# Designing a minibinder against a Sesamum disease resistance protein

A cysteine sat in a loop just past a β-strand of the target, a disease resistance protein from Sesamum. That loop, the strand and a leucine-rich stretch before it formed the site for a 71-residue minibinder.

Target sequence (possibly one domain of the protein): MEKSPLPALASLPNLAELQLVDCYIGEELIFEAYSFKKLKNLVIEEFSQLHTIVIQGGAMPELKEMSLGKCPELRMFPRGIHNLAKVEKLSVYDMGKEFVARIRRNGEDQVMVGRIPVVHFQ

Starting binder: GRTLSLEEMLEEIQRLAKQGYTIILKIEPEEEEEEEEEERRRYHVKVILEEDGRITIFRLDAKAFRKKKKQ

Co-folded model of the target and the binder:
């Protein structure tokens, strides 16, 4: 879909898990402030055009796990990933070489995710 | 499963949420069986009603999203 699916879903009261697979052709996903209040698990997979994820303050306050995979144009961690106060596990898989190289080359992105207890790269 | 518009799907999910169900939502494209069916590509939506273990699946018609776009 051309439009982000997130605004329509953002206020659902009991949404605990959201998996989005190859369903968005836009370049940017924005998790609005104070949205997705009960979300515990998020998967974003196979978004071929996505290059920016923004997490505004207070979004996904209960999120425990996040998975990002198969997004070849995504070159950095989500902006505002530090706003995810309760994330215990971040999985990143099948990403583009620039994403991986950026993490391995310097600590800037590593510092941003270093507060997360478990981070997997594949 | 029945095919719903995006609006109908959201209304049904909100109805289930108001009943106290925990919602697990997956949106993914359906596999295409034939290339001539580009206008009929669908997404399916899985809604898991965790408290009683039932899975409710909706199909979302992708025609509204993909085929009104330019070539």
């Amino acid at each position: 879909m051309e439009k982000s699916p997130l605004p329509a879903l953002a206020s659902l009261p009991n949404l605990a898990e959201l998996q989005l697979v190859d369903c968005y052709i836009g370049e940017e996903l924005i998790f609005e402030a104070y949205s997705f209040k009960k979300l515990k698990n998020l998967v974003i997979e196979e978004f071929s055009q996505l290059h920016t994820i923004v997490i505004q303050g207070g979004a996904m306050p209960e999120l425990k796990e996040m998975s990002l995979g198969k997004c070849p144009e995504l070159r950095m961690f989500p902006r505002g990933i530090h706003n995810l106060a309760k994330v215990e596990k971040l999985s990143v898989y099948d990403m583009g070489k620039e994403f991986v190289a950026r993490i391995r080359r310097n600590g800037e992105d590593q510092v941003m995710v270093g507060r997360i207890p478990v981070v997997h790269f594949q | 499963g029945r095919t719903l518009s995006l609006e109908e799907m959201l209304e049904e999910i909100q109805r289930l949420a108001k009943q106290g169900y925990t919602i697990i939502l997956k949106i993914e494209p359906e596999e295409e069986e034939e290339e001539e069916e580009e206008e009929r590509r669908r997404y399916h939506v899985k809604v898991i009603l965790e408290e009683d273990g039932r899975i409710t699946i909706f199909r979302l018609d992708a025609k509204a999203f993909r085929k009104k776009k330019k070539q």

All structures and binding effects here were model predictions, and experiments might show otherwise. A script chose the edits, applying each set to the best binder so far, called the working design.

## 1. L25E and Y43H

Binder L25, in the first strand, lay against target L9, L15 and L18 and made backbone hydrogen bonds with target E17 and Q19. Binder Y43, in the second strand, touched target C23. Per the model, L25E with Y43H probably lowered affinity sharply, and the pair was dropped.

The variant could not be placed reliably on the target. Burying a carboxylate among leucines is costly, which made L25E the likelier cause, though neither edit was tested alone.

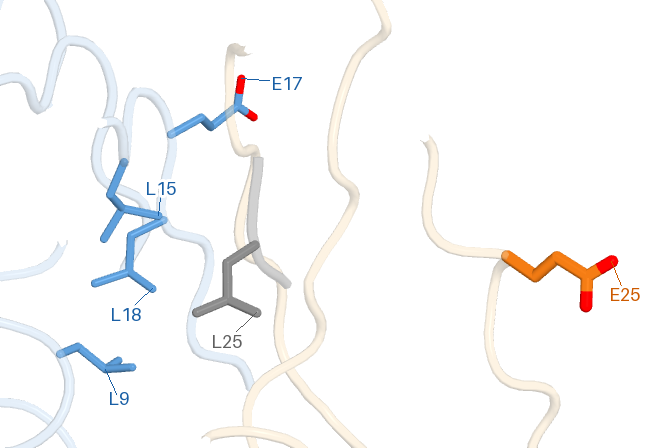
L25E near target L9, L15, E17 and L18, overlaid on the earlier pose, with the old side chain gray, the new one orange and target residues blue. In every panel, a dashed line is a polar contact in that particular model; some don't hold up in repeat predictions, and the text doesn't count them.

## 2. Y21N

Binder Y21, in the loop before the first strand, made a backbone hydrogen bond to target N14. Following Y21N, the complex was predicted to be about equally stable, and tyrosine stayed.

Asparagine kept the same bond. A main-chain contact need not depend on an aromatic ring, which probably explained the tolerance.

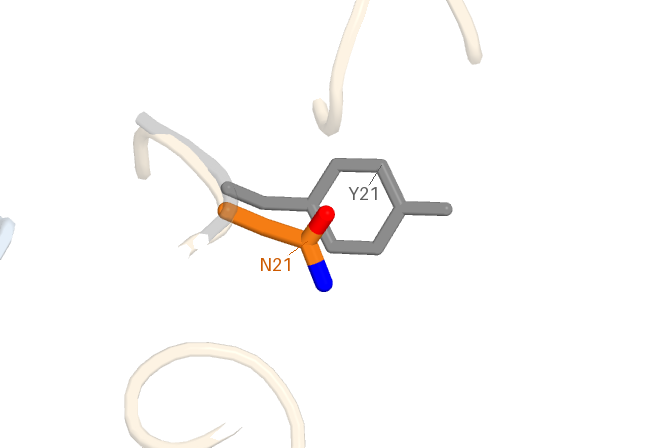
Y21N in close-up, with no target residue near enough to be drawn.

## 3. L25M

This design returned to binder L25, amid target L9, L15 and L18. With L25M, the binder was expected to hold the target about as strongly, so the working design was unchanged.

Methionine retained L9, L18 and the backbone pairing, though not L15. A flexible, nonpolar side chain of similar size apparently served the leucine patch well enough.

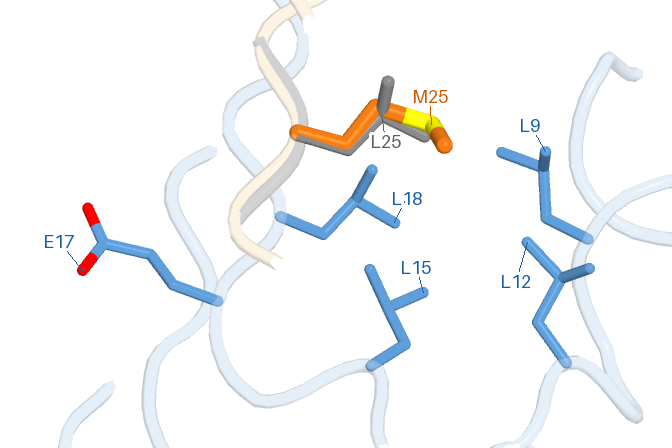
L25M beside target L9, L12, L15, E17 and L18.

## 4. I13V, I23R and I24V

Binder I13, in the first helix, touched target L12. In the first strand, binder I23 contacted target N14 and L15 and paired its backbone with N14, A16 and E17, while binder I24 leaned on target E17. The model suggested that the I13V, I23R and I24V variant should bind far less tightly than the working design, and it was discarded.

No dependable pose emerged. Arginine may have put a charge against nonpolar L15, but both valines also removed hydrophobic surface, so the blame could not be assigned.

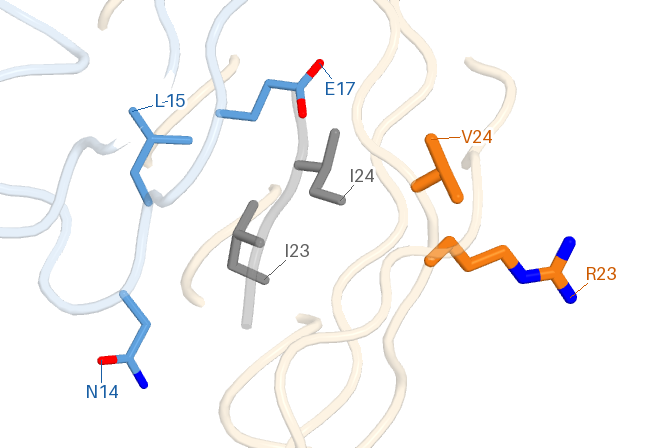
I23R and I24V near target N14, L15 and E17, overlaid on the earlier pose.

## 5. K26F and E51K

Binder K26, in the first strand, rested against target Q19, while loop residue E51 had no lasting target contact. Predicted binding strength with K26F and E51K seemed lower than for the working design, so neither was kept.

The variant's position on the target was uncertain. A rigid ring might suit polar Q19 less than a flexible lysine, or the charge reversal might have acted indirectly.

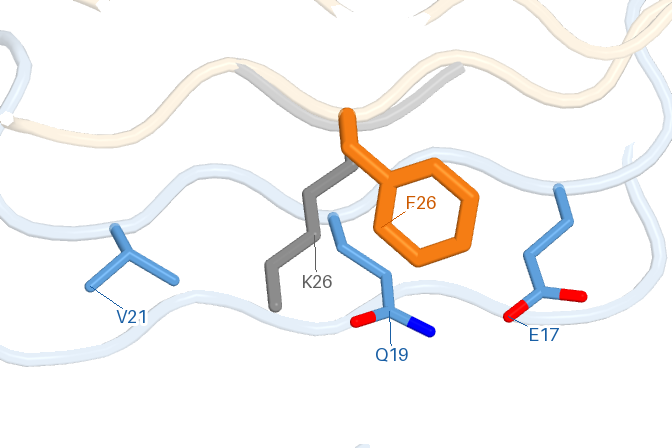
K26F beside target E17, Q19 and V21.

## 6. L6F

Binder L6, early in the first helix, made no consistent contact with the target. Per the model, L6F probably raised affinity, and this became the working design.

Phenylalanine reached target M1, P5 and A8, although binder A17 lost its backbone hydrogen bond to target N14. The larger ring likely covered nonpolar surface that leucine had left open.

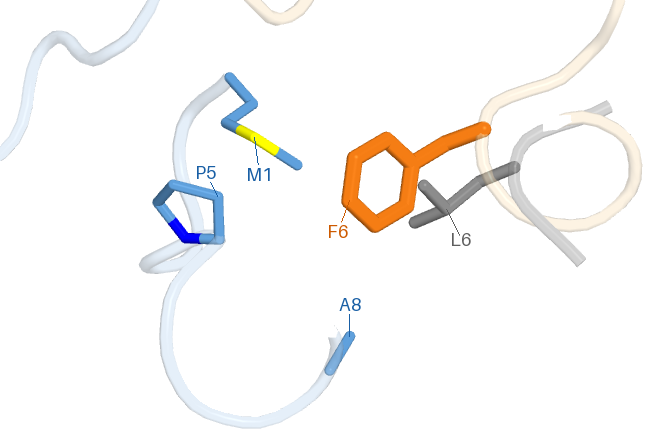
L6F beside target M1, P5 and A8.

## 7. A64I

Binder A64, in a loop near the C-terminus, only grazed target M1. Following A64I, the modelled complex was less stable, and alanine stayed.

Isoleucine settled against M1 and binder R66 gained a salt bridge with target D22, but binder F6 lost target A8. The extra bulk may have shifted the binder at the expense of its helix contacts.

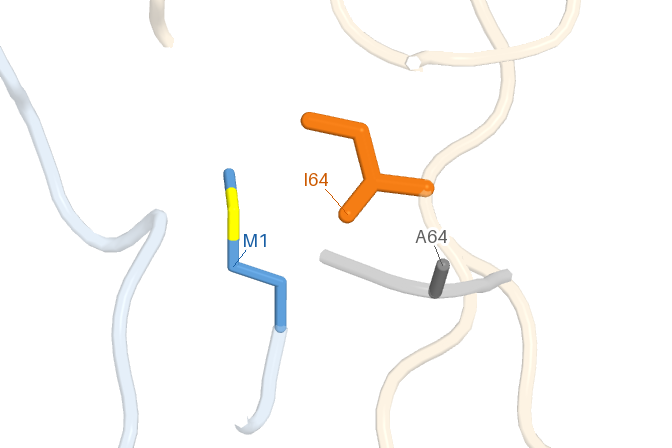
A64I beside target M1, with the old binder overlaid on the new pose.

## 8. I24R and F65P

Binder I24 lay against target E17, and binder F65, in the C-terminal loop, touched target M1. With I24R and F65P, the binder was predicted to hold the target more strongly, and both edits were carried forward.

Arginine kept the E17 contact and added a salt bridge, a natural match for an acidic neighbor. Proline met target E2 and I25, perhaps stiffening its loop, and binder Y21 picked up its backbone bond to target N14 again. Either edit could have supplied the gain.

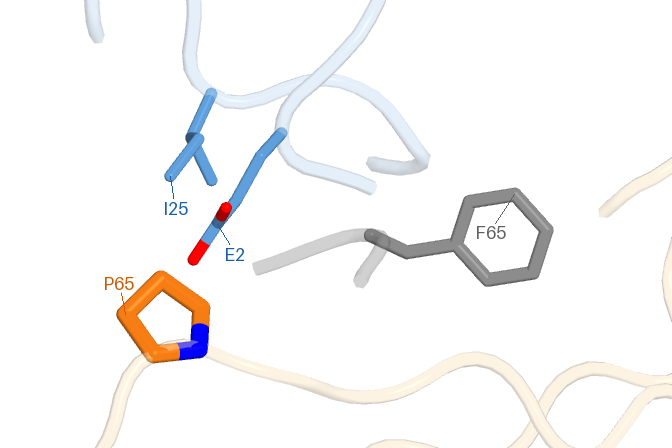
F65P beside target E2 and I25, with the old binder overlaid on the new pose.

## 9. I13Y, G20A and I27L

Binder I13 touched target L12, and loop residue G20 brushed target N14. Binder I27, in the first strand, contacted target L20 and C23 and paired its backbone with Q19 and V21. By prediction, the I13Y, G20A and I27L variant should bind much less tightly than the working design, and it was set aside.

The model found no trustworthy arrangement. Tyrosine might have crowded the helix, alanine might have strained the turn, or leucine might have suited the strand less than β-branched isoleucine. The design could not separate these possibilities.

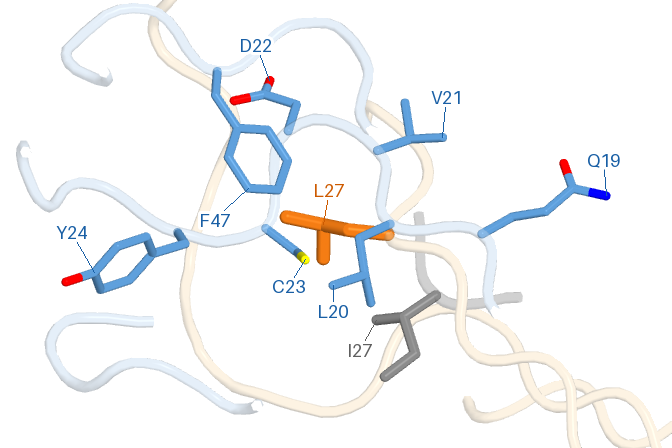
I27L near target Q19, L20, V21, D22, C23, Y24 and F47, overlaid on the earlier pose.

## 10. Y21D

Binder Y21 still made its backbone hydrogen bond to target N14. Computed binding strength for Y21D seemed far lower than for the working design, so tyrosine remained.

Aspartate hardly reached N14. Farther away, binder Y43 lost target C23 and a hydrogen bond to the backbone of target M1. Since similarly sized asparagine had been tolerated, albeit in the starting binder, the negative charge looked more responsible than the missing ring.

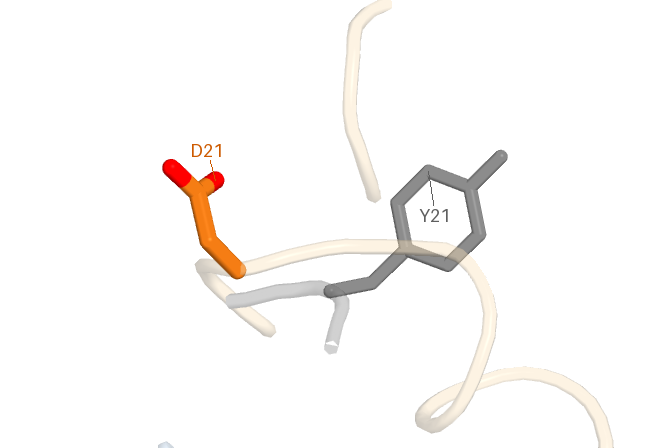
Y21D in close-up, with no target residue near enough to be drawn.

## 11. T22E

Binder T22, just before the first strand, lightly touched target N14 and A16. Per the model, T22E probably lowered affinity, and it was not kept.

Glutamate made firmer contact with A16, so the contacts did not explain the loss. Placing a charge beside a small nonpolar residue may have been unfavorable.

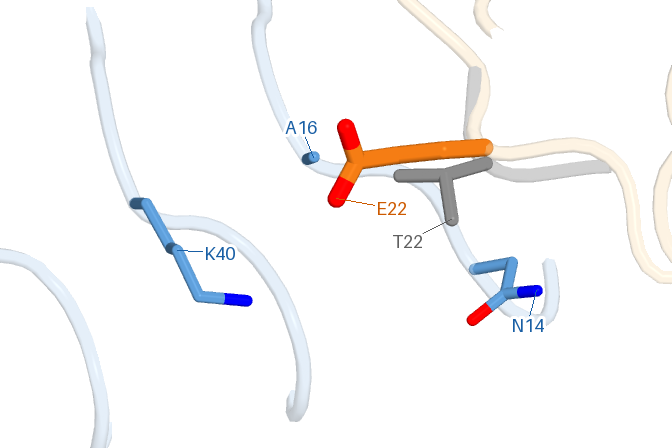
T22E beside target N14, A16 and K40.

## 12. Q14L

Binder Q14, in the first helix, rested on target L12. Following Q14L, the predicted complex was about as stable as before, and glutamine stayed.

Leucine also touched L12, while binder Y21 lost its bond to target N14 and binder L25 lost target L9. Any hydrophobic benefit may have been offset by those losses.

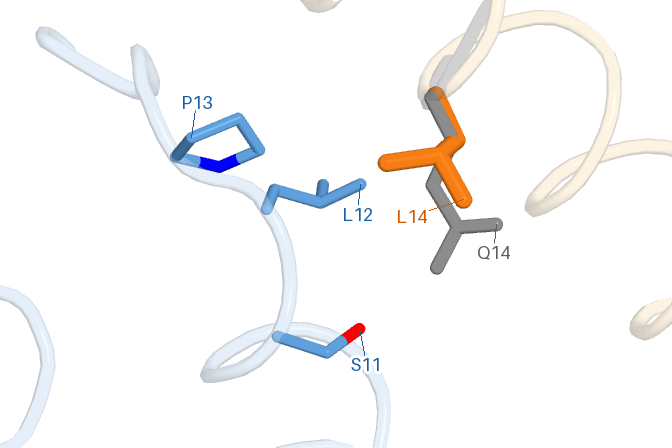
Q14L beside target S11, L12 and P13.

## 13. I13L, L25M and Y43M

Binder I13 touched target L12, and binder L25 sat among target L9, L15 and L18. Binder Y43 contacted target M1 and C23 and hydrogen-bonded to the M1 backbone. With I13L, L25M and Y43M, the binder was expected to hold the target more strongly, and this became the working design.

The new residues at 13 and 25 kept their predecessors' contacts, while M43 kept only C23. Binder F6 gained target L9, binder L10 gained target L12, and binder Q14 formed a hydrogen bond to target S11, though binder P29 lost target V21. The helix appeared to seat more closely. L25M alone had been neutral earlier, suggesting that the other edits or the combination mattered.

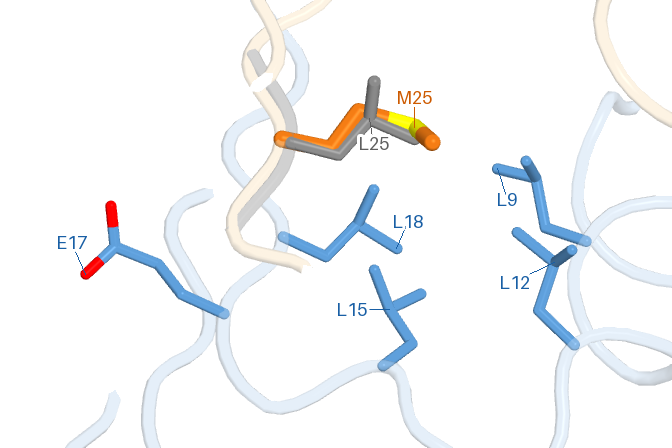
L25M beside target L9, L12, L15, E17 and L18.

## 14. M43Y, K46L and E51K

Binder M43 touched target C23, while K46 in the second strand and E51 in a loop had no persistent target contacts. According to the model, the M43Y, K46L and E51K variant should bind less tightly than the working design, and it was dropped.

Tyrosine kept C23 and regained the bond to the target M1 backbone, while L46 and K51 stayed off the interface. Binder P29 gained target V21 and binder A64 gained M1. However, binder F6 lost target A8, binder P65 lost C23, and the salt bridge from binder R24 to target E17 disappeared. Tyrosine may have shifted the pose, but E51K had now appeared in two poorer designs and could not be cleared.

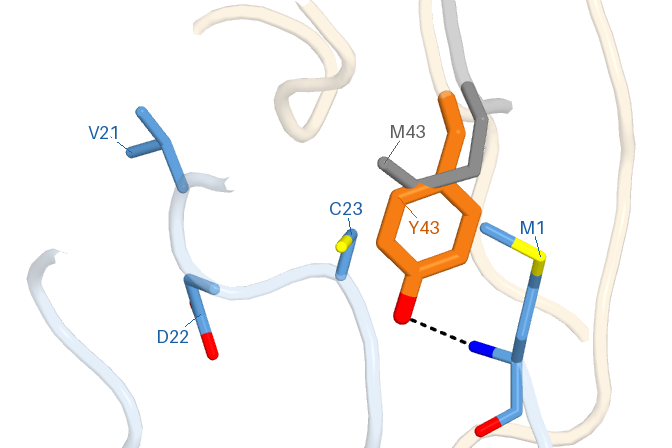
M43Y beside target M1, V21, D22 and C23.

## 15. M25R, P29R and K63E

Binder M25 occupied the target's leucine patch, binder P29 touched target D22 from the first strand, and loop residue K63 skimmed target M1. Predicted binding strength with M25R, P29R and K63E seemed far lower than for the working design, so none was kept.

No convincing pose was obtained. As with glutamate earlier, a charge at binder position 25 was the plausible culprit, though again it came with other edits.

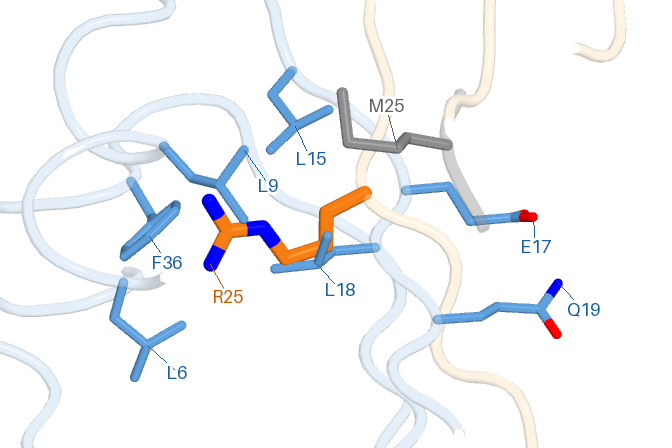
M25R near target L6, L9, L15, E17, L18, Q19 and F36, overlaid on the earlier pose.

## 16. A64I

Binder A64, now next to P65, had no regular contact with the target. Per the model, A64I probably lowered affinity a great deal, and alanine was retained.

Isoleucine only brushed target M1, D22, C23 and I25. Binder P65 lost C23, and binder R24 lost its salt bridge to target E17. In both backgrounds, added bulk here seemed to disturb more useful contacts elsewhere.

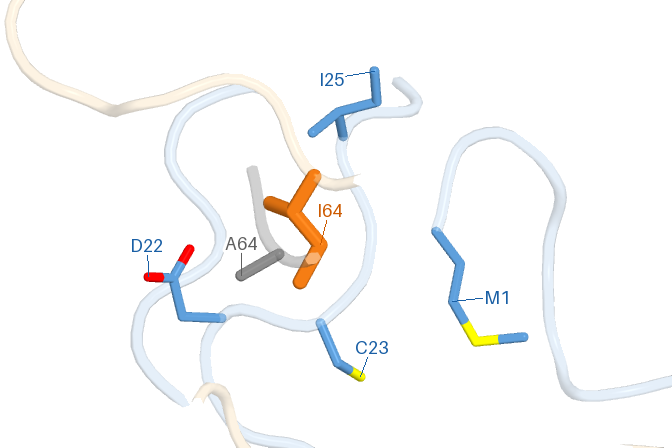
A64I beside target M1, D22, C23 and I25.

## What the predictions favored

The best binder was design 13, carrying L6F, I13L, I24R, L25M, Y43M and F65P. It was predicted to bind far better than the start, with a confidently modelled interface.

Final binder: GRTLSFEEMLEELQRLAKQGYTIRMKIEPEEEEEEEEEERRRMHVKVILEEDGRITIFRLDAKAPRKKKKQ

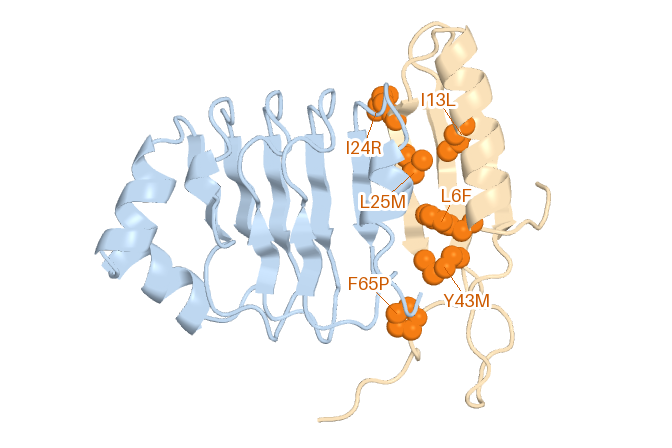
The whole final complex, with the target pale blue, the binder pale orange and side chains that differ from the start as orange spheres.

The predictions favored a binder strand whose backbone at positions 23, 25 and 27 paired with the target from N14 to V21. Their side chains were nonpolar: isoleucine at 23 against target L15, leucine or methionine at 25 among target L9, L15 and L18, and isoleucine at 27 against target L20 and C23. Alongside, the helix covered target M1, A8, L9 and L12 with phenylalanine at 6 and leucines at 10 and 13.

At the edges, binder R24 and R41 paired with target E17 and D22, binder M43 met target C23, and binder P65 lay along target D22 to I25. Support for R24, L13, M43 and P65 came only from combined edits. Position 14 accepted glutamine or leucine, and position 21 tyrosine or asparagine.

The clearest things to avoid were aspartate at binder position 21, glutamate at 22 and isoleucine at 64. Charges at 23 or 25 also looked risky, although they were never tested alone.